The site on this phage tail assembly protein posed a mixed chemical problem. Acidic and basic side chains on its helices sat beside exposed methionine and leucine, and an adjoining loop offered both nonpolar surface and bare backbone. A binder had to cover the greasy parts without burying polar groups that had no partner.

The target sequence: MENKKQNTAAEESGNIFAVAEKQDEATANDGVFTLHLTRPLEHEGKSYSDLTFDFDSLSGSDSLAIERELQMLGHTVIVANFDSEYLIRVCVKACTEPLGIDALGKLSIRDFNRLRNTVRGFLSRKE

The starting design, a 113-residue nanobody: DVQLVESGGGLVQPGGSLRLSCAASESSIYGLMMAWYRQGPGEQRELVAVITTAGITKYADSVKGRFTISRDNAKNMVYLLMSNLRPEDTAVYYCNRYGATPWGQGTQVTVSS

Computed backbone of the complex, before any changes:
């Protein structure tokens, strides 16, 4: 009974976090992902509470372009779906706002990791 | 926030040369990695060249040996010297801090006989 109460309390205290993650995943399953920021992103005089990414707008040409850019800069992409430089550039291309690497780099580490995990899930998702 | 204006584009024959200029205002480019990008008709914008404050440069394979990026930190300027131009170099060329938004209007380069 004590373990069940602790598990229930941990599950309830984790439910908000788990619900937020499920909402993000459901949005990503539609090809459009909305990241609800845990703190506002300030960039170029604008404040963002949400960011929207259209991953279905990208093609293999986008992936190859990212790899060419990274190779030009001296970064070899070995496993793209686990390469943060690759993944953040996928997000830049998919972002519906005019936000580059400099802007997305200002995300809290929590929000950045949520974005990175979502794009990785999208890239490995089976239909 | 740095404001950037590109200029120096134009019509040139294959094999010709152009020098693009990027004038920065409102802020110094010192300490920033600066870049030239281009976007051809119906194509995505691509990175062409980068230069660090210390003058380290890197180039896309398609332009190596033909293009030279340079900077003048005191004049707050970035340049792209383009030599031996080819029709595939036809594009709008943009200057920016690497990885940054927003984009300027760019300067059109057209290489055609």
């Amino acid at each position: 009974m004590e373990n069940k109460k602790q598990n229930t309390a941990a599950e309830e205290s984790g439910n908000i976090f788990a619900v937020a993650e499920k909402q993000d995943e459901a949005t990503a399953n539609d090809g459009v992902f909305t990241l609800h920021l845990t703190r506002p992103l300030e960039h170029e005089g604008k404040s963002y509470s949400d960011l929207t990414f259209d991953f279905d707008s990208l093609s293999g040409s986008d992936s190859l372009a990212i790899e060419r850019e990274l190779q030009m800069l001296g970064h070899t992409v070995i496993v793209a779906n686990f390469d943060s430089e690759y993944l953040i550039r996928v997000c830049v291309k998919a972002c519906t706002e005019p936000l580059g690497i400099d802007a997305l780099g200002k995300l809290s580490i929590r929000d950045f990791n949520r974005l990175r995990n979502t794009v990785r899930g999208f890239l490995s998702r089976k239909e | 926030d740095v404001q950037l204006v590109e200029s120096g584009g134009g019509l040139v024959q294959p094999g010709g040369s152009l020098r693009l200029s990027c004038a920065a205002s409102e802020s110094s480019i010192y300490g920033l990695m600066m870049a030239w990008y281009r976007q051809g008709p119906g194509e995505q914008r691509e990175l062409v060249a980068v230069i660090t404050t210390a003058g380290i440069t890197k180039y896309a394979d398609s332009v190596k040996g033909r293009f030279t990026i340079s900077r003048d930190n005191a004049k707050n300027m970035v340049y792209l010297l383009m030599s031996n131009l080819r029709p595939e170099d036809t594009a709008v060329y943009y200057c920016n801090r690497y990885g940054a938004t927003p984009w300027g209007q760019g300067t059109q380069v057209t290489v055609s006989s």

All structures and outcomes here came from computation, not from experiment. Numbering runs sequentially along each chain rather than following an antibody scheme, and every mutation was in the nanobody.

At the start, nanobody residues 97 to 102 in CDR3 lay across the target's E69, R89 and P98 to D102 stretch. From the framework, Q44 hydrogen-bonded to target D62 and K93, while L47 rested on target E69, M72 and L73. This design served as the current lead until a mutant beat it.

## Mutant 1: G99T and A100S

In CDR3, G99 made backbone-to-backbone hydrogen bonds with target I101 and D102, and A100 rested against that aspartate. With both mutations included, the binder was predicted to underperform the current lead badly. No reliable pose emerged. A branched threonine may have disturbed the close backbone pairing, though this pair could not show which mutation was responsible.

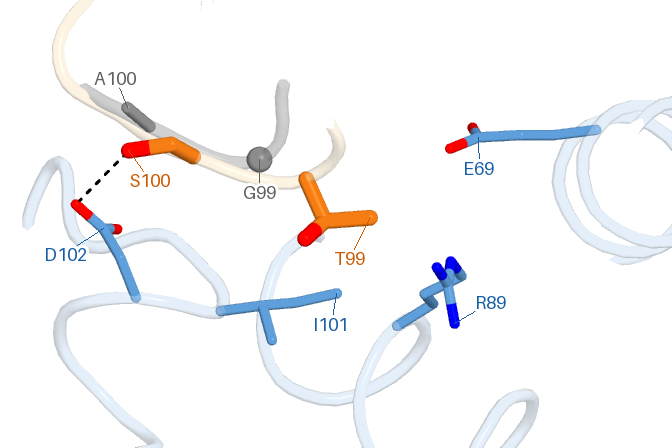
G99T and A100S near target E69, R89, I101 and D102, with old side chains gray, new ones orange and target residues blue. Only one of the repeated predictions is pictured each time, with dashes for its possible hydrogen bonds; the text counts only contacts that most of the models share.

## Mutant 2: K58F and Y98N

K58 in CDR2 only grazed target M72 and L73. Y98 in CDR3 hydrogen-bonded to target E69 and R89 and packed against E69, L73 and I101. The modelled interface was far worse, with no dependable placement. Asparagine lacks tyrosine's reach and ring, making it the likelier culprit, but phenylalanine was not cleared.

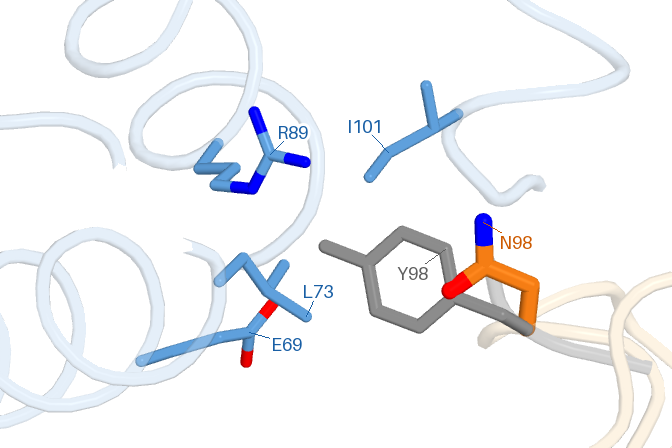
Y98N laid onto the earlier pose, near target E69, L73, R89 and I101.

## Mutant 3: Y59N and R97H

Y59 in CDR2 brushed target M72, while R97 in CDR3 formed a salt bridge with target D102. Predicted binding deteriorated sharply, and the complex could not be placed with confidence. Histidine is shorter than arginine and mostly uncharged, so it probably suited this acidic neighborhood poorly, although Y59N may also have contributed.

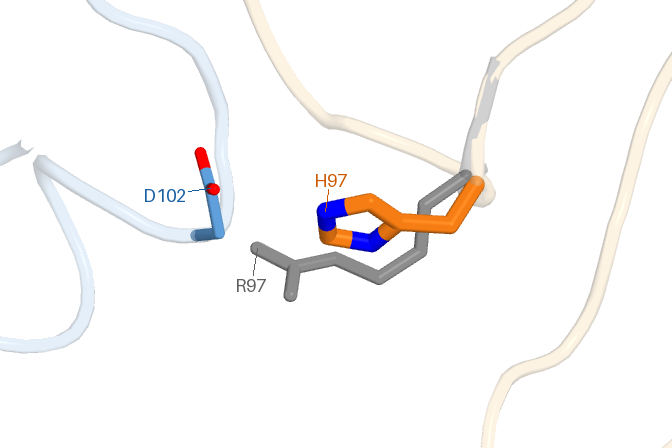
R97H laid onto the earlier pose, near target D102.

## Mutant 4: T101V

T101 in CDR3 packed on target P98 and L99 and hydrogen-bonded to the backbone of target P98 and G100. Predicted recognition improved, and this mutant became the current lead.

Valine kept the packing without those hydrogen bonds. Elsewhere, R97 gained a salt bridge to target E44, P102 left that glutamate, and G99 lost its backbone bond to target D102. Valine is threonine's shape with a methyl replacing the hydroxyl, so the loop surface apparently valued nonpolar contact above the polar bonds.

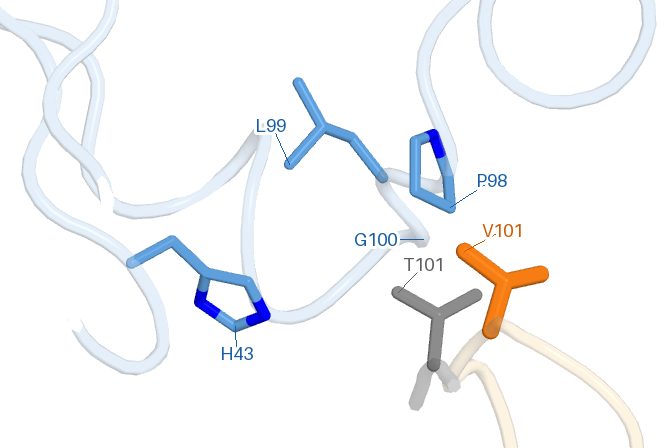
T101V near target H43, P98, L99 and G100.

## Mutant 5: K58V

In the new lead, K58 lay against target L73. The valine mutant's computed binding was judged about equivalent, so it was not kept. V58 touched target M72 instead, and nanobody V50 lost contact with target L73. Trading one nonpolar contact for another seemed to gain little, and the lysine's charge looked dispensable here.

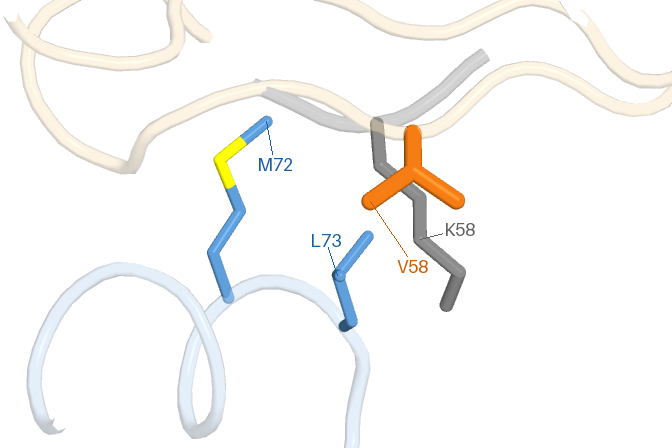
K58V near target M72 and L73.

## Mutant 6: M33W and P102Y

M33 in CDR1 had only glancing contact with target L73, and P102 in CDR3 sat on target P98. Once both mutations were introduced, the nanobody was predicted to bind about as tightly as before, and the lead stood. Y102 reached target E44 as well as P98, but W33 found no stable partner and L47 came off target L73. Gains and losses may have cancelled.

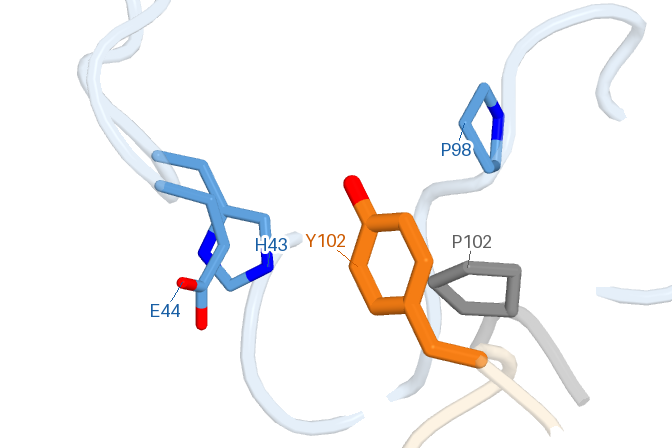
P102Y near target H43, E44 and P98.

## Mutant 7: Y98R and G99R

Y98 bridged target E69 and R89 while packing on L73 and I101, and G99 paired with the backbone of target I101. With both arginines, the binder was expected to track the current lead closely, and it did not replace it.

The pose, however, was different. R98 hydrogen-bonded to the backbone of target E97, and R99 lay against target K93. The tie therefore did not show that arginines fit the original arrangement.

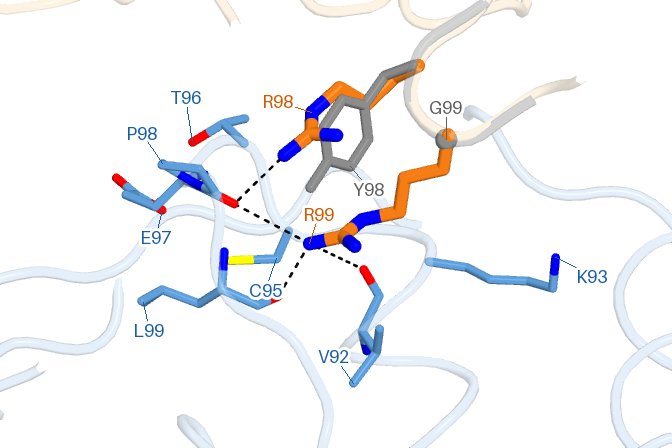
Y98R and G99R, with the old binder laid onto the new pose, near target V92, K93 and C95 to L99.

## Mutant 8: Y98H and P102D

Y98 had its usual partners, target E69, R89, L73 and I101, and P102 rested on target P98. The predicted interface was much poorer and had no trustworthy pose. Histidine may have been too short to reproduce tyrosine's bonds, and aspartate near target E44 could have added repulsion.

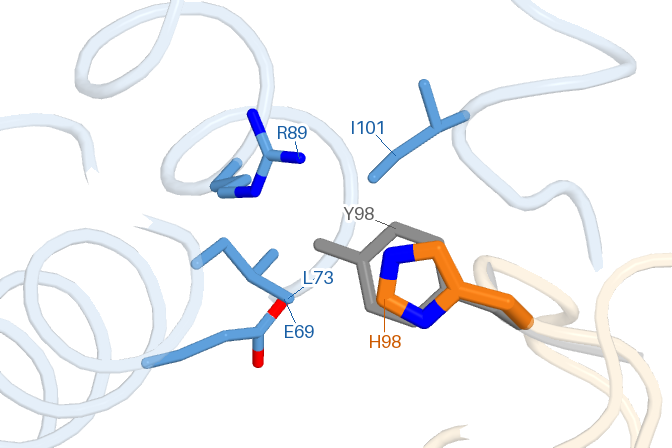
Y98H laid onto the earlier pose, near target E69, L73, R89 and I101.

## Mutant 9: Y98P and V101T

This pair removed the tyrosine linking target E69 and R89, and reverted the valine that packed on target P98 and L99. Predicted binding declined.

The nanobody's new P98 touched only target L73, while its Y37 picked up a hydrogen bond to target E69. T101 regained its bonds to the target backbone, and G99 and P102 recovered their starting contacts. However, V50 and K58 left target L73, and R97 lost target E44. Both mutations plausibly cost something, since threonine had already compared unfavorably with valine.

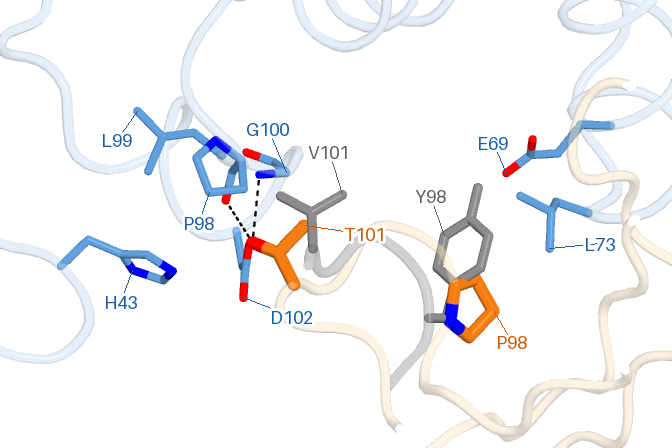
Y98P and V101T near target H43, E69, L73, P98 to G100 and D102.

## Mutant 10: G99H

G99 was hydrogen-bonded, backbone to backbone, with target I101. Modelled recognition was far poorer in the histidine mutant, with no convincing pose. As a single mutation, this pointed directly at position 99. The original pose probably needed glycine's small size or flexibility, which would also fit arginine having been accepted only in a different pose.

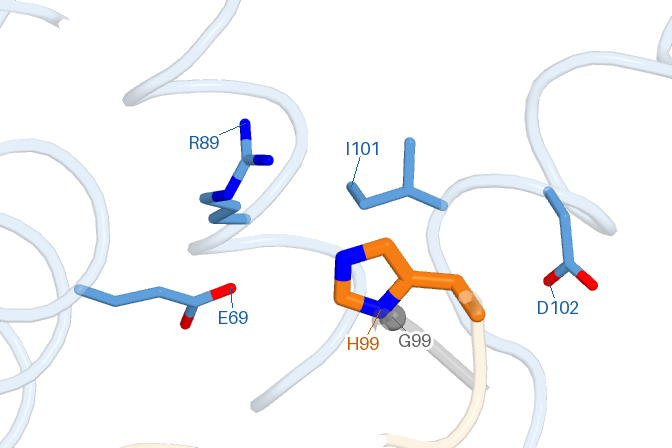
G99H near target E69, R89, I101 and D102.

## Mutant 11: A100G and V101D

A100 lightly touched target D102, and V101 covered target P98 and L99. The mutant's predicted binding was judged far worse, and its placement was unreliable. Putting a carboxylate against a nonpolar patch lined with backbone carbonyls was probably costly, and the extra glycine may have loosened CDR3.

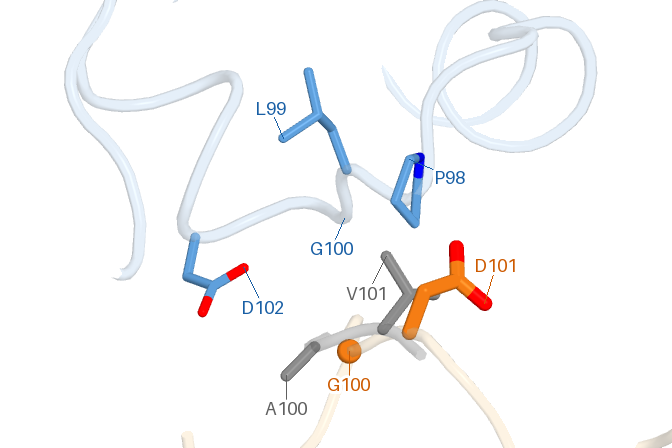
A100G and V101D near target P98, L99, G100 and D102.

## Mutant 12: Y59G

Y59 made only marginal contact with target M72. Once glycine was introduced, the nanobody became a weaker binder in the model. G59 still skimmed that methionine and V50 now packed on it, so the contacts did not explain the loss. Tyrosine may have helped support the nanobody's own structure.

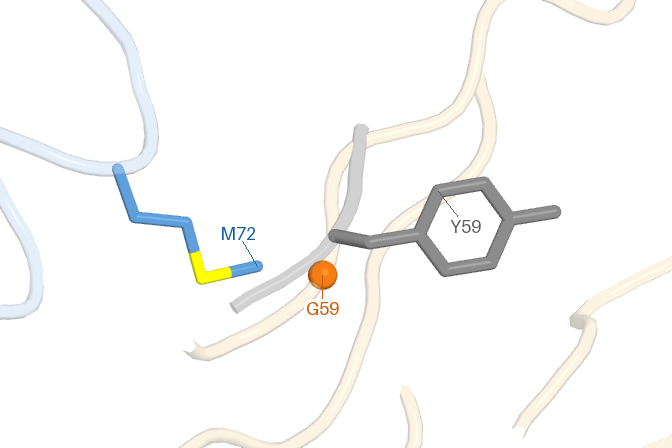
Y59G near target M72.

## Mutant 13: Y98L and G99D

Y98 spanned target E69, R89, L73 and I101, next to G99's backbone bond with I101. With these mutations, the binder was expected to fall far short of the current lead, and no credible pose was found. Leucine could not supply the tyrosine's hydrogen bonds, while aspartate brought bulk and negative charge near target D102. Either could have been enough.

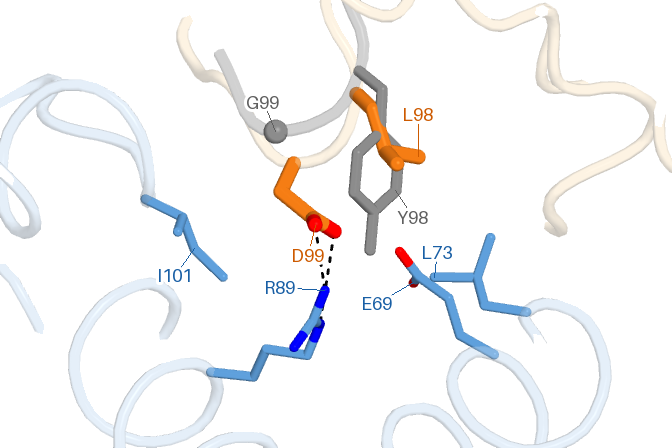
Y98L and G99D near target E69, L73, R89 and I101.

## Mutant 14: Y98L and V101N

Here the tyrosine bonded to target E69 and R89 was replaced along with the valine on target P98 and L99. The computed interface was far worse, again without a settled pose. Losing the hydroxyl at 98 while making 101 polar likely weakened both ends of the CDR3 contact, though their shares were unknown.

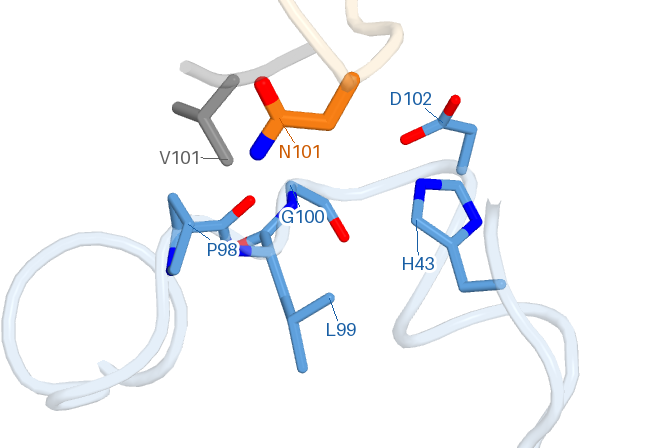
V101N near target H43, P98 to G100 and D102.

## Mutant 15: V50T and A100S

V50 in CDR2 packed against target L73, and A100 just reached target D102. Predicted binding improved, and this mutant, still carrying V101, became the current lead.

S100 hydrogen-bonded to target D102, and G99 recovered its backbone bond to the same residue. T50 only grazed target M72 and L73, and R97 lost its salt bridge to target E44. A small hydroxyl beside a carboxylate offered a plausible explanation, but neither mutation was tested alone. The result also cast more suspicion on G99T in mutant 1.

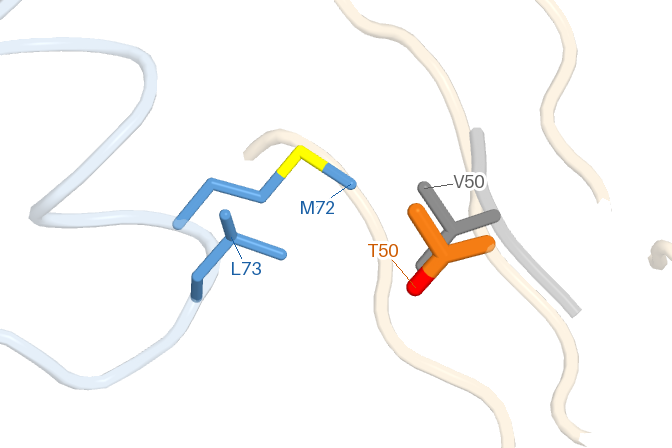
V50T near target M72 and L73.

## Mutant 16: R97H

In this lead, R97 made only slight contact with target D102. Predicted recognition was far poorer with histidine, and no firm pose remained. So faint a contact did not account for the drop. Arginine may have mattered through its charge between target E44 and D102, or by shaping CDR3.

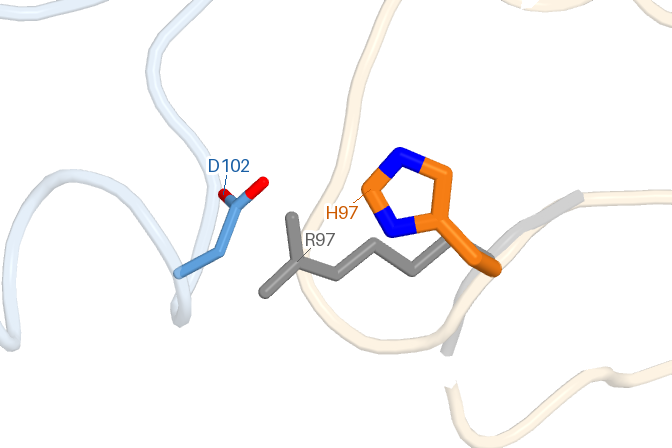
R97H laid onto the earlier pose, near target D102.

## Mutant 17: R97I and S100D

R97 skirted target D102, and S100 hydrogen-bonded to it. Computed binding was judged much worse, with no reliable placement. The pair removed a positive charge and put a negative one beside the target's aspartate, so repulsion was a reasonable suspect.

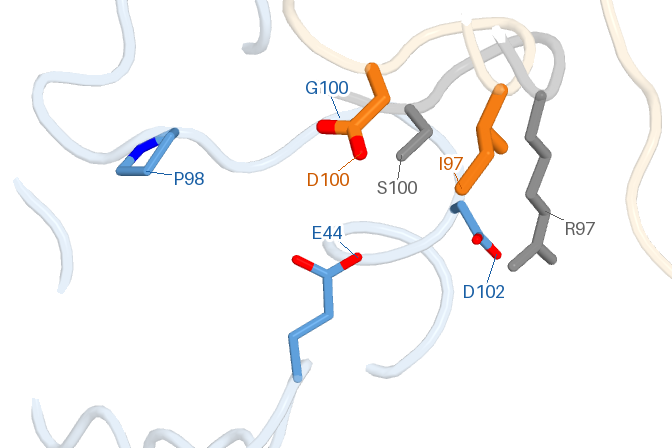
R97I and S100D near target E44, P98, G100 and D102.

## Mutant 18: K58L and R97K

K58 now packed on target M72 and L73 and hydrogen-bonded to the L73 backbone, while R97 lightly touched target D102. Once both were replaced, the nanobody became a far weaker binder in the prediction, lacking any secure pose. Lysine kept the charge at 97, so arginine's forked, planar head may have mattered too. Leucine also gave up the hydrogen bond at 58, however, and could have shared the blame.

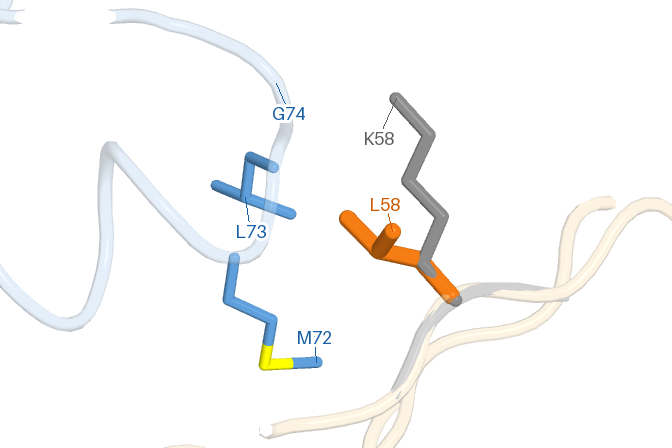
K58L laid onto the earlier pose, near target M72, L73 and G74.

## Mutant 19: Y30S and V101L

Y30 in CDR1 had no persistent target contact, and V101 packed on target P98, L99 and G100. With both mutations, the binder was predicted to outbind the current lead, and it took over. S30 likewise stayed off the target, while L101 covered the same loop residues. The larger nonpolar side chain probably filled that surface better, although an indirect effect of Y30S could not be excluded.

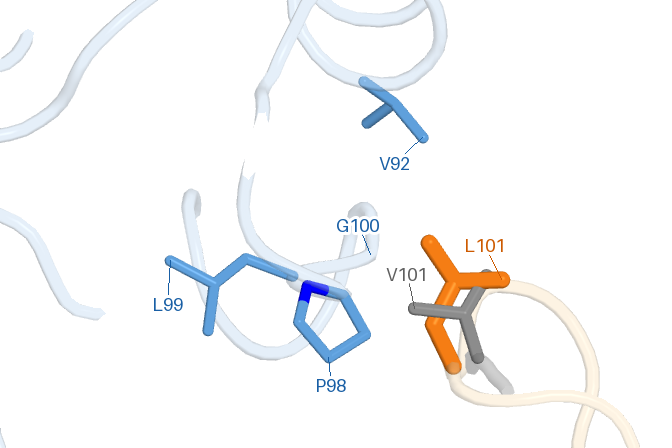
V101L near target V92, P98, L99 and G100.

## The resulting design

Mutant 19 was the best overall, carrying Y30S, V50T, A100S and T101L relative to the start. It was predicted to bind far better than the starting design, with a confidently modelled interface.

Its sequence: DVQLVESGGGLVQPGGSLRLSCAASESSISGLMMAWYRQGPGEQRELVATITTAGITKYADSVKGRFTISRDNAKNMVYLLMSNLRPEDTAVYYCNRYGSLPWGQGTQVTVSS

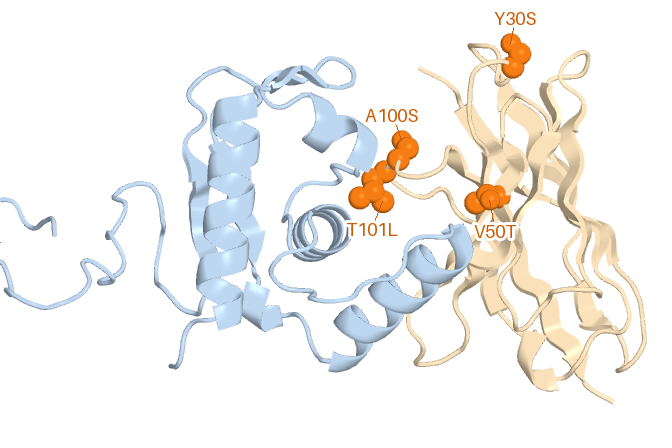
The whole final complex, with the target pale blue, the binder pale orange and side chains that differ from the start as orange spheres.

## What the target wanted

The predictions favored an interface centered on CDR3: arginine at 97 near target D102, tyrosine at 98 bonding to target E69 and R89, and glycine at 99 pairing with the backbone of target I101 and D102. The case for tyrosine rested on double mutants, none of which improved on it. A small hydrogen-bond donor appeared to suit position 100, and a nonpolar side chain, valine or probably better leucine, suited 101 against target P98 to G100.

Outside that loop, framework Q44 held target D62 and K93, and L47 covered target E69, M72 and L73, though neither was mutated. Position 58 accepted lysine or valine, and 102 accepted tyrosine in one paired test.

The predictions argued against replacing R97 or Y98, adding a side chain at 99 in this pose, making 101 polar, or stripping 59 to glycine. Aspartate anywhere from 99 to 102 also looked best avoided, although it always arrived with a second mutation.